The target is a TIGR04540 family protein from Clostridium, possibly a single domain of it.

Target sequence: MISNIRTFYKSQADLGYALRKYIDDYFDNKIPDVELRENISKIVEENKDKVFKEGDITKKLQQILGKNRLKILISIVKDI

Starting nanobody, numbered sequentially along the chain: EVKLVESGGGLVQPGGSLRLSCAASGSISRFFLMGWYRQTPGKQRDLVADILGGGSASYGDSVKGRFTISRDNTKNTVYLQMNSLKPEDTAVYYCYGNDSSLNKYWGQGTQVTVSS

Computed backbone of the complex, before any changes:
């Protein structure tokens, strides 16, 4: 059963902090792998214009997430 | 149609080096991620290395320090410099790309064999 989450974000910053929170909750063992993967996949699919600019992950999103969280994001996006 | 074309594989002695290349045909500049996986018979594909458009790279533990990934965004080409090769590096190496529309692309693979 998938949690009901907000999937649309109006800015790169709002998107970034939402993804950061979900990944931090995962690092804290508050959510299981399946839930993290499903939530992040929905968010990326519905906000591609804020995740990507000119074919790359935006610098803003990379800055908000940092290296370790970005690796988690990339691992999930590869499987979408 | 976008296709990934690998080159540079072959037979090499332990301790040797190889450089793999993978170019995207079809003139696409939207790969946010490019990389390499490898597979030995009977095993799953393992991540070797990947690299973002801005140059940030990740490596599998068994190749860290020996392999270097790089990319040339103007040519949509990714490279893998493999140094200090070991018999355990013997595998089929697959190029991988992921674009900003979330499409996934795999090359057909190139064999790397490390043997005396």
């Amino acid at each position: 059963m998938i949690s009901n989450i907000r999937t649309f974000y109006k800015s790169q910053a709002d998107l970034g902090y939402a993804l950061r929170k979900y990944i931090d909750d995962y690092f804290d063992n508050k959510i299981p792998d399946v839930e993290l993967r499903e939530n992040i996949s929905k968010i990326v699919e519905e906000n591609k214009d804020k995740v990507f600019k000119e074919g790359d992950i935006t610098k803003k999103l990379q800055q908000i997430l940092g290296k370790n969280r970005l690796k988690i994001l990339i691992s999930i996006v590869k499987d979408i | 149609e976008v296709k990934l074309v690998e080159s540079g594989g072959g037979l090499v002695q332990p301790g040797g080096s190889l450089r793999l290349s993978c170019a995207a045909s079809g003139s696409i500049s939207r790969f946010f991620l490019m990389g390499w996986y490898r597979q030995t018979p009977g095993k799953q594909r393992d991540l070797v290395a990947d690299i973002l458009g801005g140059g940030s790279a990740s490596y599998g533990d068994s190749v860290k320090g020996r392999f270097t990934i790089s990319r040339d965004n103007t040519k949509n080409t990714v490279y893998l410099q493999m140094n200090s090769l070991k018999p355990e590096d013997t595998a089929v190496y697959y190029c991988y790309g992921n674009d900003s529309s979330l499409n996934k692309y795999w090359g057909q693979g190139t064999q790397v064999t490390v043997s005396s």

Every statement about binding here comes from a prediction, and the structures too are computed rather than measured.

## Candidate 1

The nanobody gets tryptophan in place of Ser29, leucine in place of Phe32 and histidine in place of Gly53. Predicted affinity is far lower than for the starting design, which remains the parent.

No reliable complex emerges. In the parent, Phe32 lies against the target's Phe52, Asp56, Ile57 and Val77, while the other two positions make little or no contact. Losing that ring is a plausible cause, though the three replacements cannot be separated.

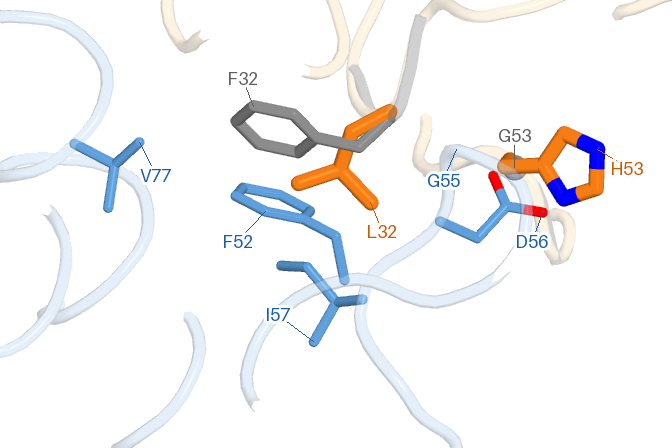
Leu32 and His53 laid onto the parent's pose near target Phe52, Asp56 and Val77, with old side chains gray, new ones orange and target residues blue. Only one of the repeated predictions is pictured each time, with dashes for its possible hydrogen bonds; only those that persist from model to model count as bonds in the text.

## Candidate 2

With tyrosine in place of Phe32 and serine in place of Gly54, predicted affinity is higher.

Tyr32 keeps the ring's packing and the backbone hydrogen bond to target Gly55. Ser54 adds a hydrogen bond to target Gln62, where glycine had no stable contact, although binder Lys104 loses its bond to the backbone of target Lys78. Either replacement could be responsible, and both pass into the new parent.

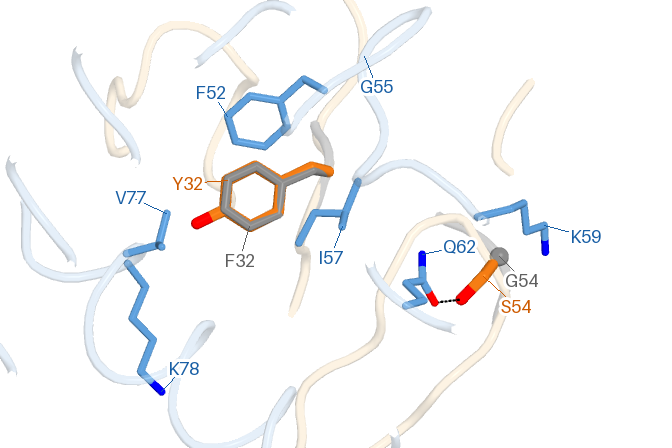
Tyr32 and Ser54 with target Phe52, Gly55, Gln62 and Val77.

## Candidate 3

Leucine in place of Arg30 and threonine in place of Ser100 lower the predicted affinity.

Leu30 still touches target Gly55 but cannot reproduce arginine's salt bridge to target Asp56. Thr100 keeps serine's neighbours. Binder residues 53 and 54 gain backbone bonds to Asp56, while the bonds from Tyr32 to target Gly55 and from Ser54 to target Gln62 disappear, apparently a poor trade.

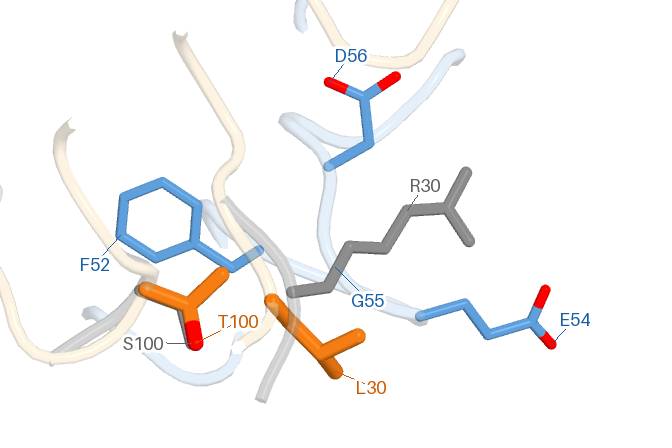
Leu30 and Thr100 beside target Phe52, Gly55 and Asp56.

## Candidate 4

This one has lysine in place of Gly53, histidine in place of Ser58 and glutamate in place of Tyr96. Its predicted affinity is much lower.

The original residues only graze the target, at Asp56, Lys71 and Lys78 respectively. With no dependable pose for the candidate, those light contacts do not explain the drop.

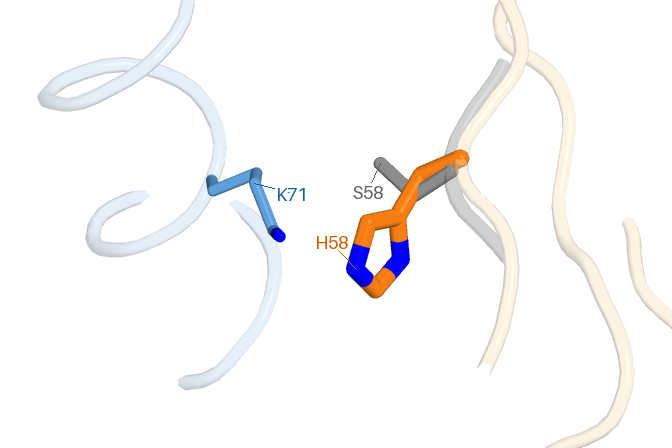
His58 laid onto the parent's pose near target Lys71.

## Candidate 5

Methionine in place of Ser100, together with phenylalanine in place of Leu102, gives lower predicted affinity.

Phe102 retains leucine's contacts with target Val44, Lys48, Phe52 and Ile80 and also reaches Glu45 and Val77. Met100 stays against target Phe52 and Gly55. However, binder Arg30 loses its packing and its salt bridge, so extra bulk in CDR3 may disturb the seating of CDR1.

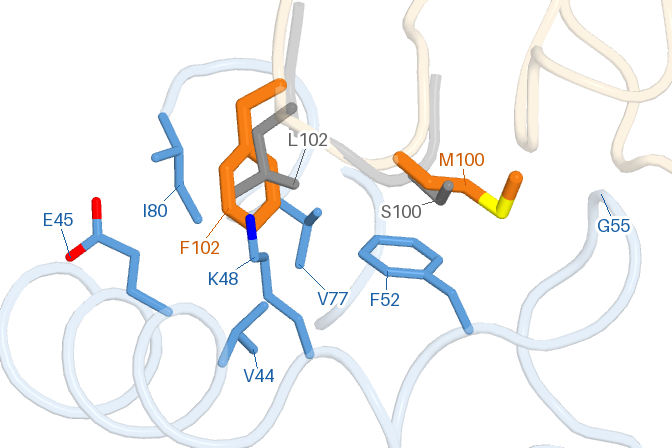
Met100 and Phe102 with target Val44, Lys48, Phe52 and Ile80.

## Candidate 6

Next come glutamate in place of Arg30, aspartate in place of Asn98 and arginine in place of Ser100. Predicted affinity falls sharply.

The complex cannot be modelled with confidence. Glu30 would put a negative charge beside target Asp56, formerly a salt-bridge partner, and Arg100 might crowd target Phe52 and Gly55. Both ideas are inferred from the parent.

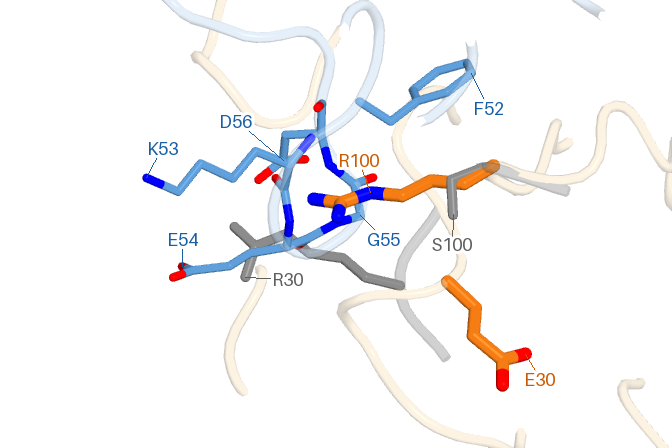
Glu30 and Arg100 laid onto the parent's pose near target Phe52, Glu54 and Asp56.

## Candidate 7

Threonine in place of Ser100, now on its own, lowers predicted affinity.

Either side chain rests on target Phe52 and Gly55. Nearby, though, binder Arg30 stops packing against target Asp56, and Tyr32 loses its backbone bond to Gly55, as it does in candidate 3. The added methyl group may nudge CDR1 out of position in this parent.

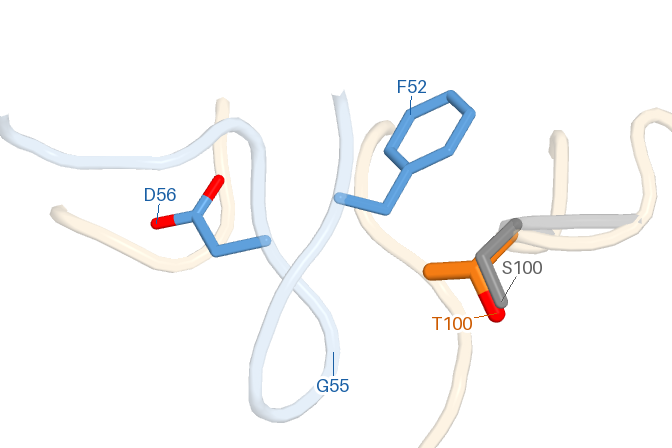
Thr100 with target Phe52, Gly55 and Asp56.

## Candidate 8

With asparagine in place of Phe31 and tyrosine in place of Leu33, the computed affinity is far lower.

Phe31 has only marginal contact, whereas Leu33 sits against Ile74 and Lys78 on a target helix. Tyrosine may be too large for that space, but there is no trustworthy pose to check, and Asn31 could share the blame.

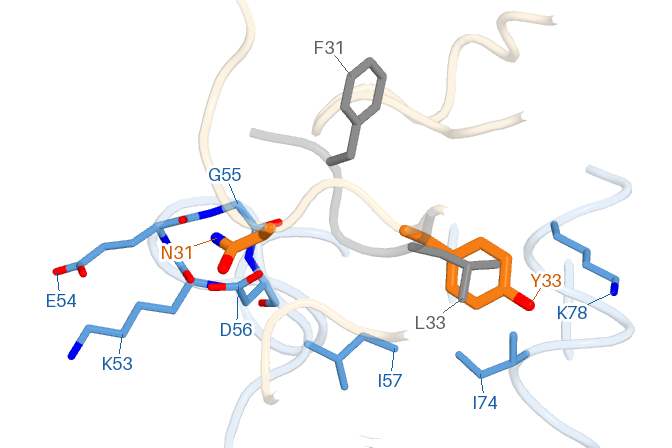
Asn31 and Tyr33 laid onto the parent's pose near target Asp56, Ile74 and Lys78.

## Candidate 9

Leucine in place of Phe31 and asparagine in place of Ser54 leave predicted affinity about the same.

Leu31 brushes target Gly55 and Asp56 as phenylalanine does, and the amide of Asn54 takes over the hydrogen bond to target Gln62. Preserved contacts fit the level result, and neither replacement is kept.

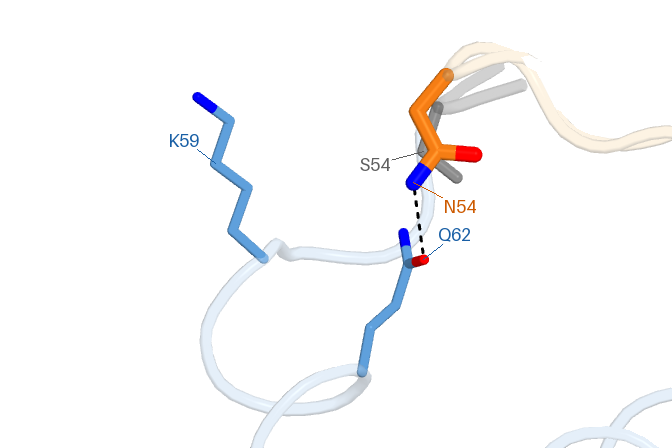
Asn54 with target Lys59 and Gln62.

## Candidate 10

The replacements are aspartate in place of Tyr32 and phenylalanine in place of the binder's Leu52. Predicted affinity drops steeply.

No convincing pose is found. Asp32 would substitute a short, charged group for a ring lying on a largely hydrophobic patch, close to the like charge of target Asp56. Phenylalanine might also fit poorly where leucine meets target Leu70 and Ile74.

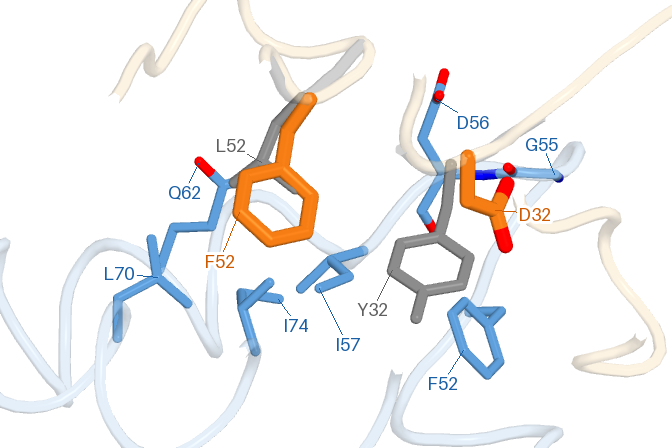
Binder Asp32 and Phe52 laid onto the parent's pose near target Asp56, Ile57, Leu70 and Ile74.

## Candidate 11

Aspartate in place of Ser58 makes no appreciable difference to predicted affinity.

A glancing contact with target Lys71 becomes packing and a salt bridge, while binder Arg30 loses contact with target Gly55. The new charge pair may only repay the cost of shedding water. The parent keeps Ser58.

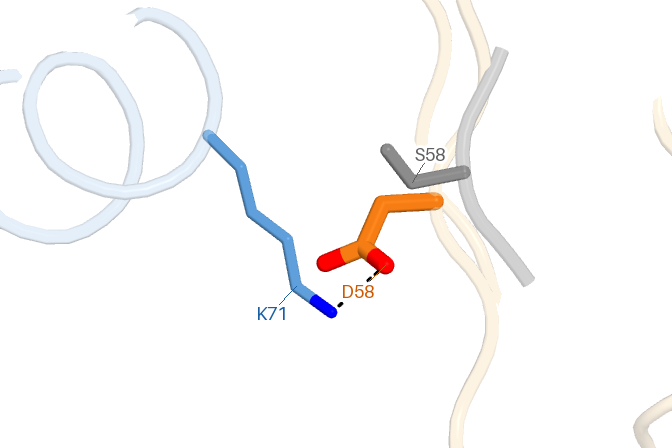
Asp58 beside target Lys71.

## Candidate 12

This candidate combines tryptophan in place of Tyr32, lysine in place of Asn98 and threonine in place of Ser100. Predicted affinity rises, and all three are carried forward.

Trp32 keeps target Phe52, Asp56 and Val77 and extends to Ile74 and Lys78, giving up Ile57 and the backbone bond to Gly55. Where Asn98 hardly reaches the target, Lys98 hydrogen-bonds to the backbone of Val77, Lys78 and Ile80. Exposed carbonyls at a helix end generally suit a positive side chain.

Binder Ser58 also gains a bond to target Lys78, while Arg30 loses its salt bridge. Thr100 keeps serine's contacts and is unfavourable alone in candidate 7, so the gain probably comes from the other replacements or the combination.

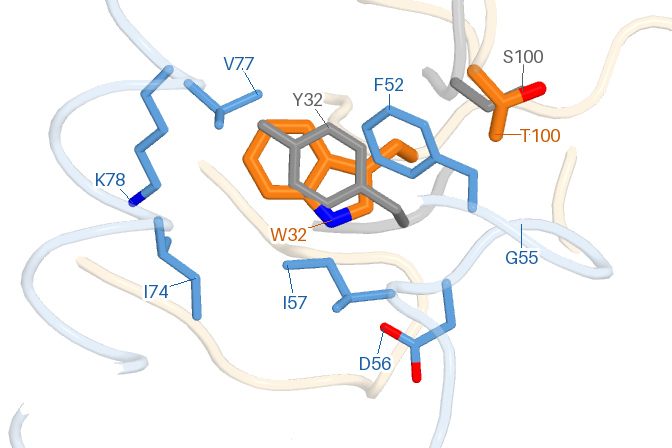
Trp32 and Thr100 with target Phe52, Gly55, Ile74, Val77 and Lys78.

## Candidate 13

Leucine in place of Trp32 sends predicted affinity far below that of the new parent.

Leu32 still meets target Phe52 and Asp56 but no longer reaches Ile74, Val77 or Lys78. This single replacement isolates the position's importance. Hydrophobicity alone seems insufficient, and a broad ring probably helps by spanning the target's loop and helix.

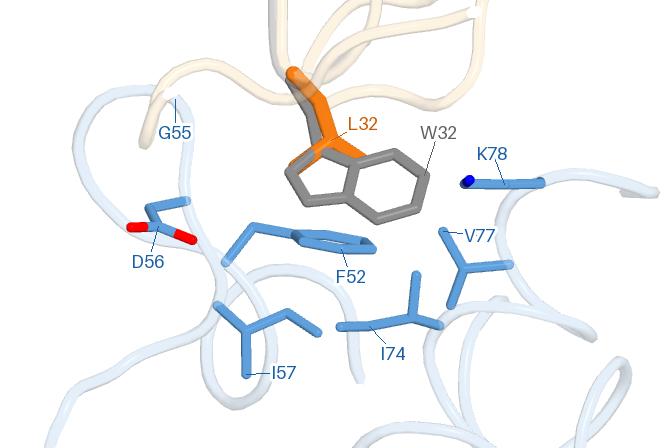
Leu32 with target Phe52, Asp56, Ile74, Val77 and Lys78.

## Candidate 14

Asparagine in place of Arg30, leucine in place of Thr100 and isoleucine in place of Leu102 yield much lower predicted affinity.

Asn30 loses arginine's faint contacts, Leu100 keeps the same partners, and Ile102 holds target Lys48, Phe52 and Ile80 but misses Glu45. Binder Trp32 also parts from target Ile74, and Ser58 loses its bond to target Lys78. Reshaping CDR3 may shift the wider interface, though no single cause is established.

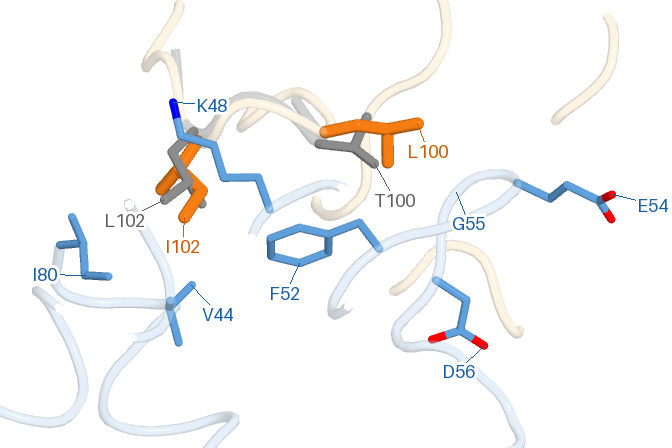
Leu100 and Ile102 with target Lys48, Phe52, Gly55 and Ile80.

## Candidate 15

With isoleucine in place of Gly53, predicted affinity is higher, and this becomes the parent.

Glycine scarcely meets target Gly55, whereas isoleucine lies against both Gly55 and Asp56. Binder Arg30 also gains a hydrogen bond to the backbone of target Glu54. The new side chain probably fills unused space. Histidine and lysine appear here only in combinations that fare badly, so there is no evidence that just any larger residue would do.

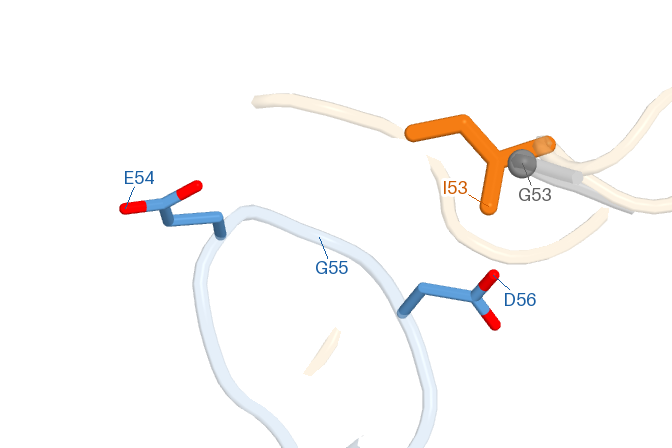
Ile53 with target Glu54, Gly55 and Asp56.

## Candidate 16

Threonine in place of Ser101 leaves the computed affinity essentially unchanged.

Both residues merely skim target Lys48, so the additional methyl group seems to have little to act on. Ser101 stays.

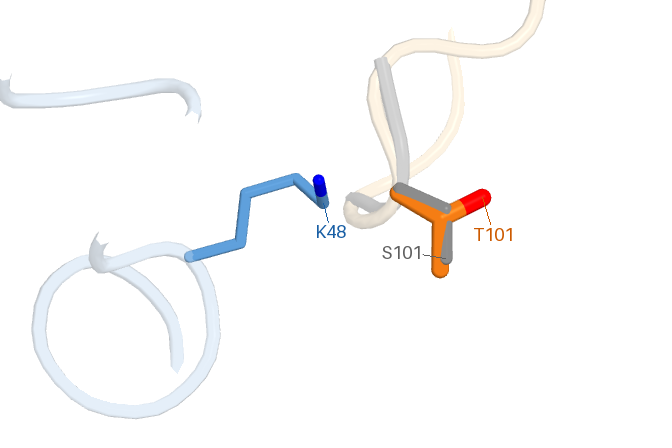
Thr101 near target Lys48.

## Candidate 17

Given serine in place of Arg30, the nanobody has about the same predicted affinity.

Ser30 gives up the bond to the backbone of target Glu54 and the contact with Gly55, while binder Leu52 gains packing against target Lys78. Arginine's contacts appear dispensable in this parent, but the replacement is not adopted.

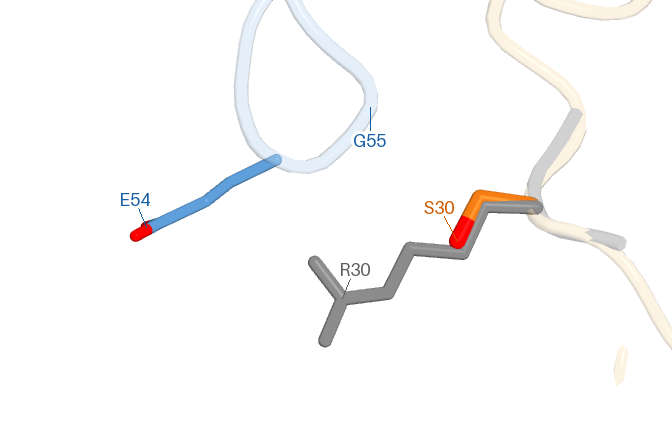
Ser30 near target Glu54 and Gly55.

## Candidate 18

Here the nanobody has serine in place of Asp50, phenylalanine in place of Ser101 and histidine in place of Leu102. Predicted affinity is far lower.

There is no reliable pose to inspect. Serine cannot make Asp50's salt bridge to target Lys78, and histidine brings polarity to where Leu102 meets target Phe52 and Ile80. Either could matter, as could the bulk of Phe101.

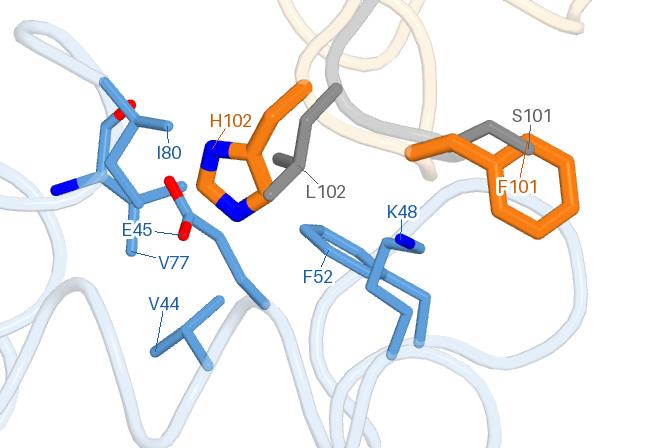
Phe101 and His102 laid onto the parent's pose near target Lys48, Phe52 and Ile80.

## The resulting design

The best design is candidate 15, with far higher predicted affinity than the start. It carries Trp32, Ile53, Ser54, Lys98 and Thr100.

Final sequence: EVKLVESGGGLVQPGGSLRLSCAASGSISRFWLMGWYRQTPGKQRDLVADILISGSASYGDSVKGRFTISRDNTKNTVYLQMNSLKPEDTAVYYCYGKDTSLNKYWGQGTQVTVSS

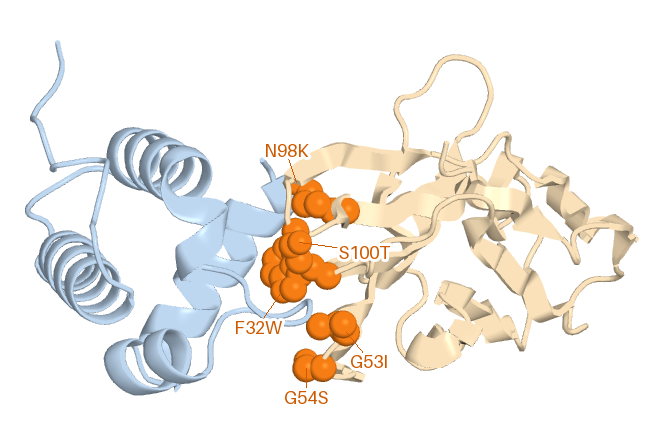
The whole final complex, with the target pale blue, the binder pale orange and side chains that differ from the start as orange spheres.

The predictions favour a large aromatic residue at binder position 32, where tryptophan reaches from the target's Phe52 and Ile57 across to Ile74, Val77 and Lys78. They also favour isoleucine at 53, against target Gly55 and Asp56. Single replacements support both preferences.

The evidence elsewhere is less direct. Target Lys78 is held by an acidic Asp50, a hydrogen-bonding Ser58 and an aliphatic Leu33, while the binder's positive Lys98 engages the backbone at the helix end. Leucine at 102 covers target Lys48, Phe52 and Ile80, and every combination that replaces it has lower predicted affinity.

Binder positions 31, 54 and 101 tolerate modest changes, as does 30 in the final design, and an added salt bridge to target Lys71 brings no predicted gain. The predictions argue against smaller, nonaromatic residues at 32 and, more tentatively, against extra bulk at 33 or 100 and removal of the negative charge at 50.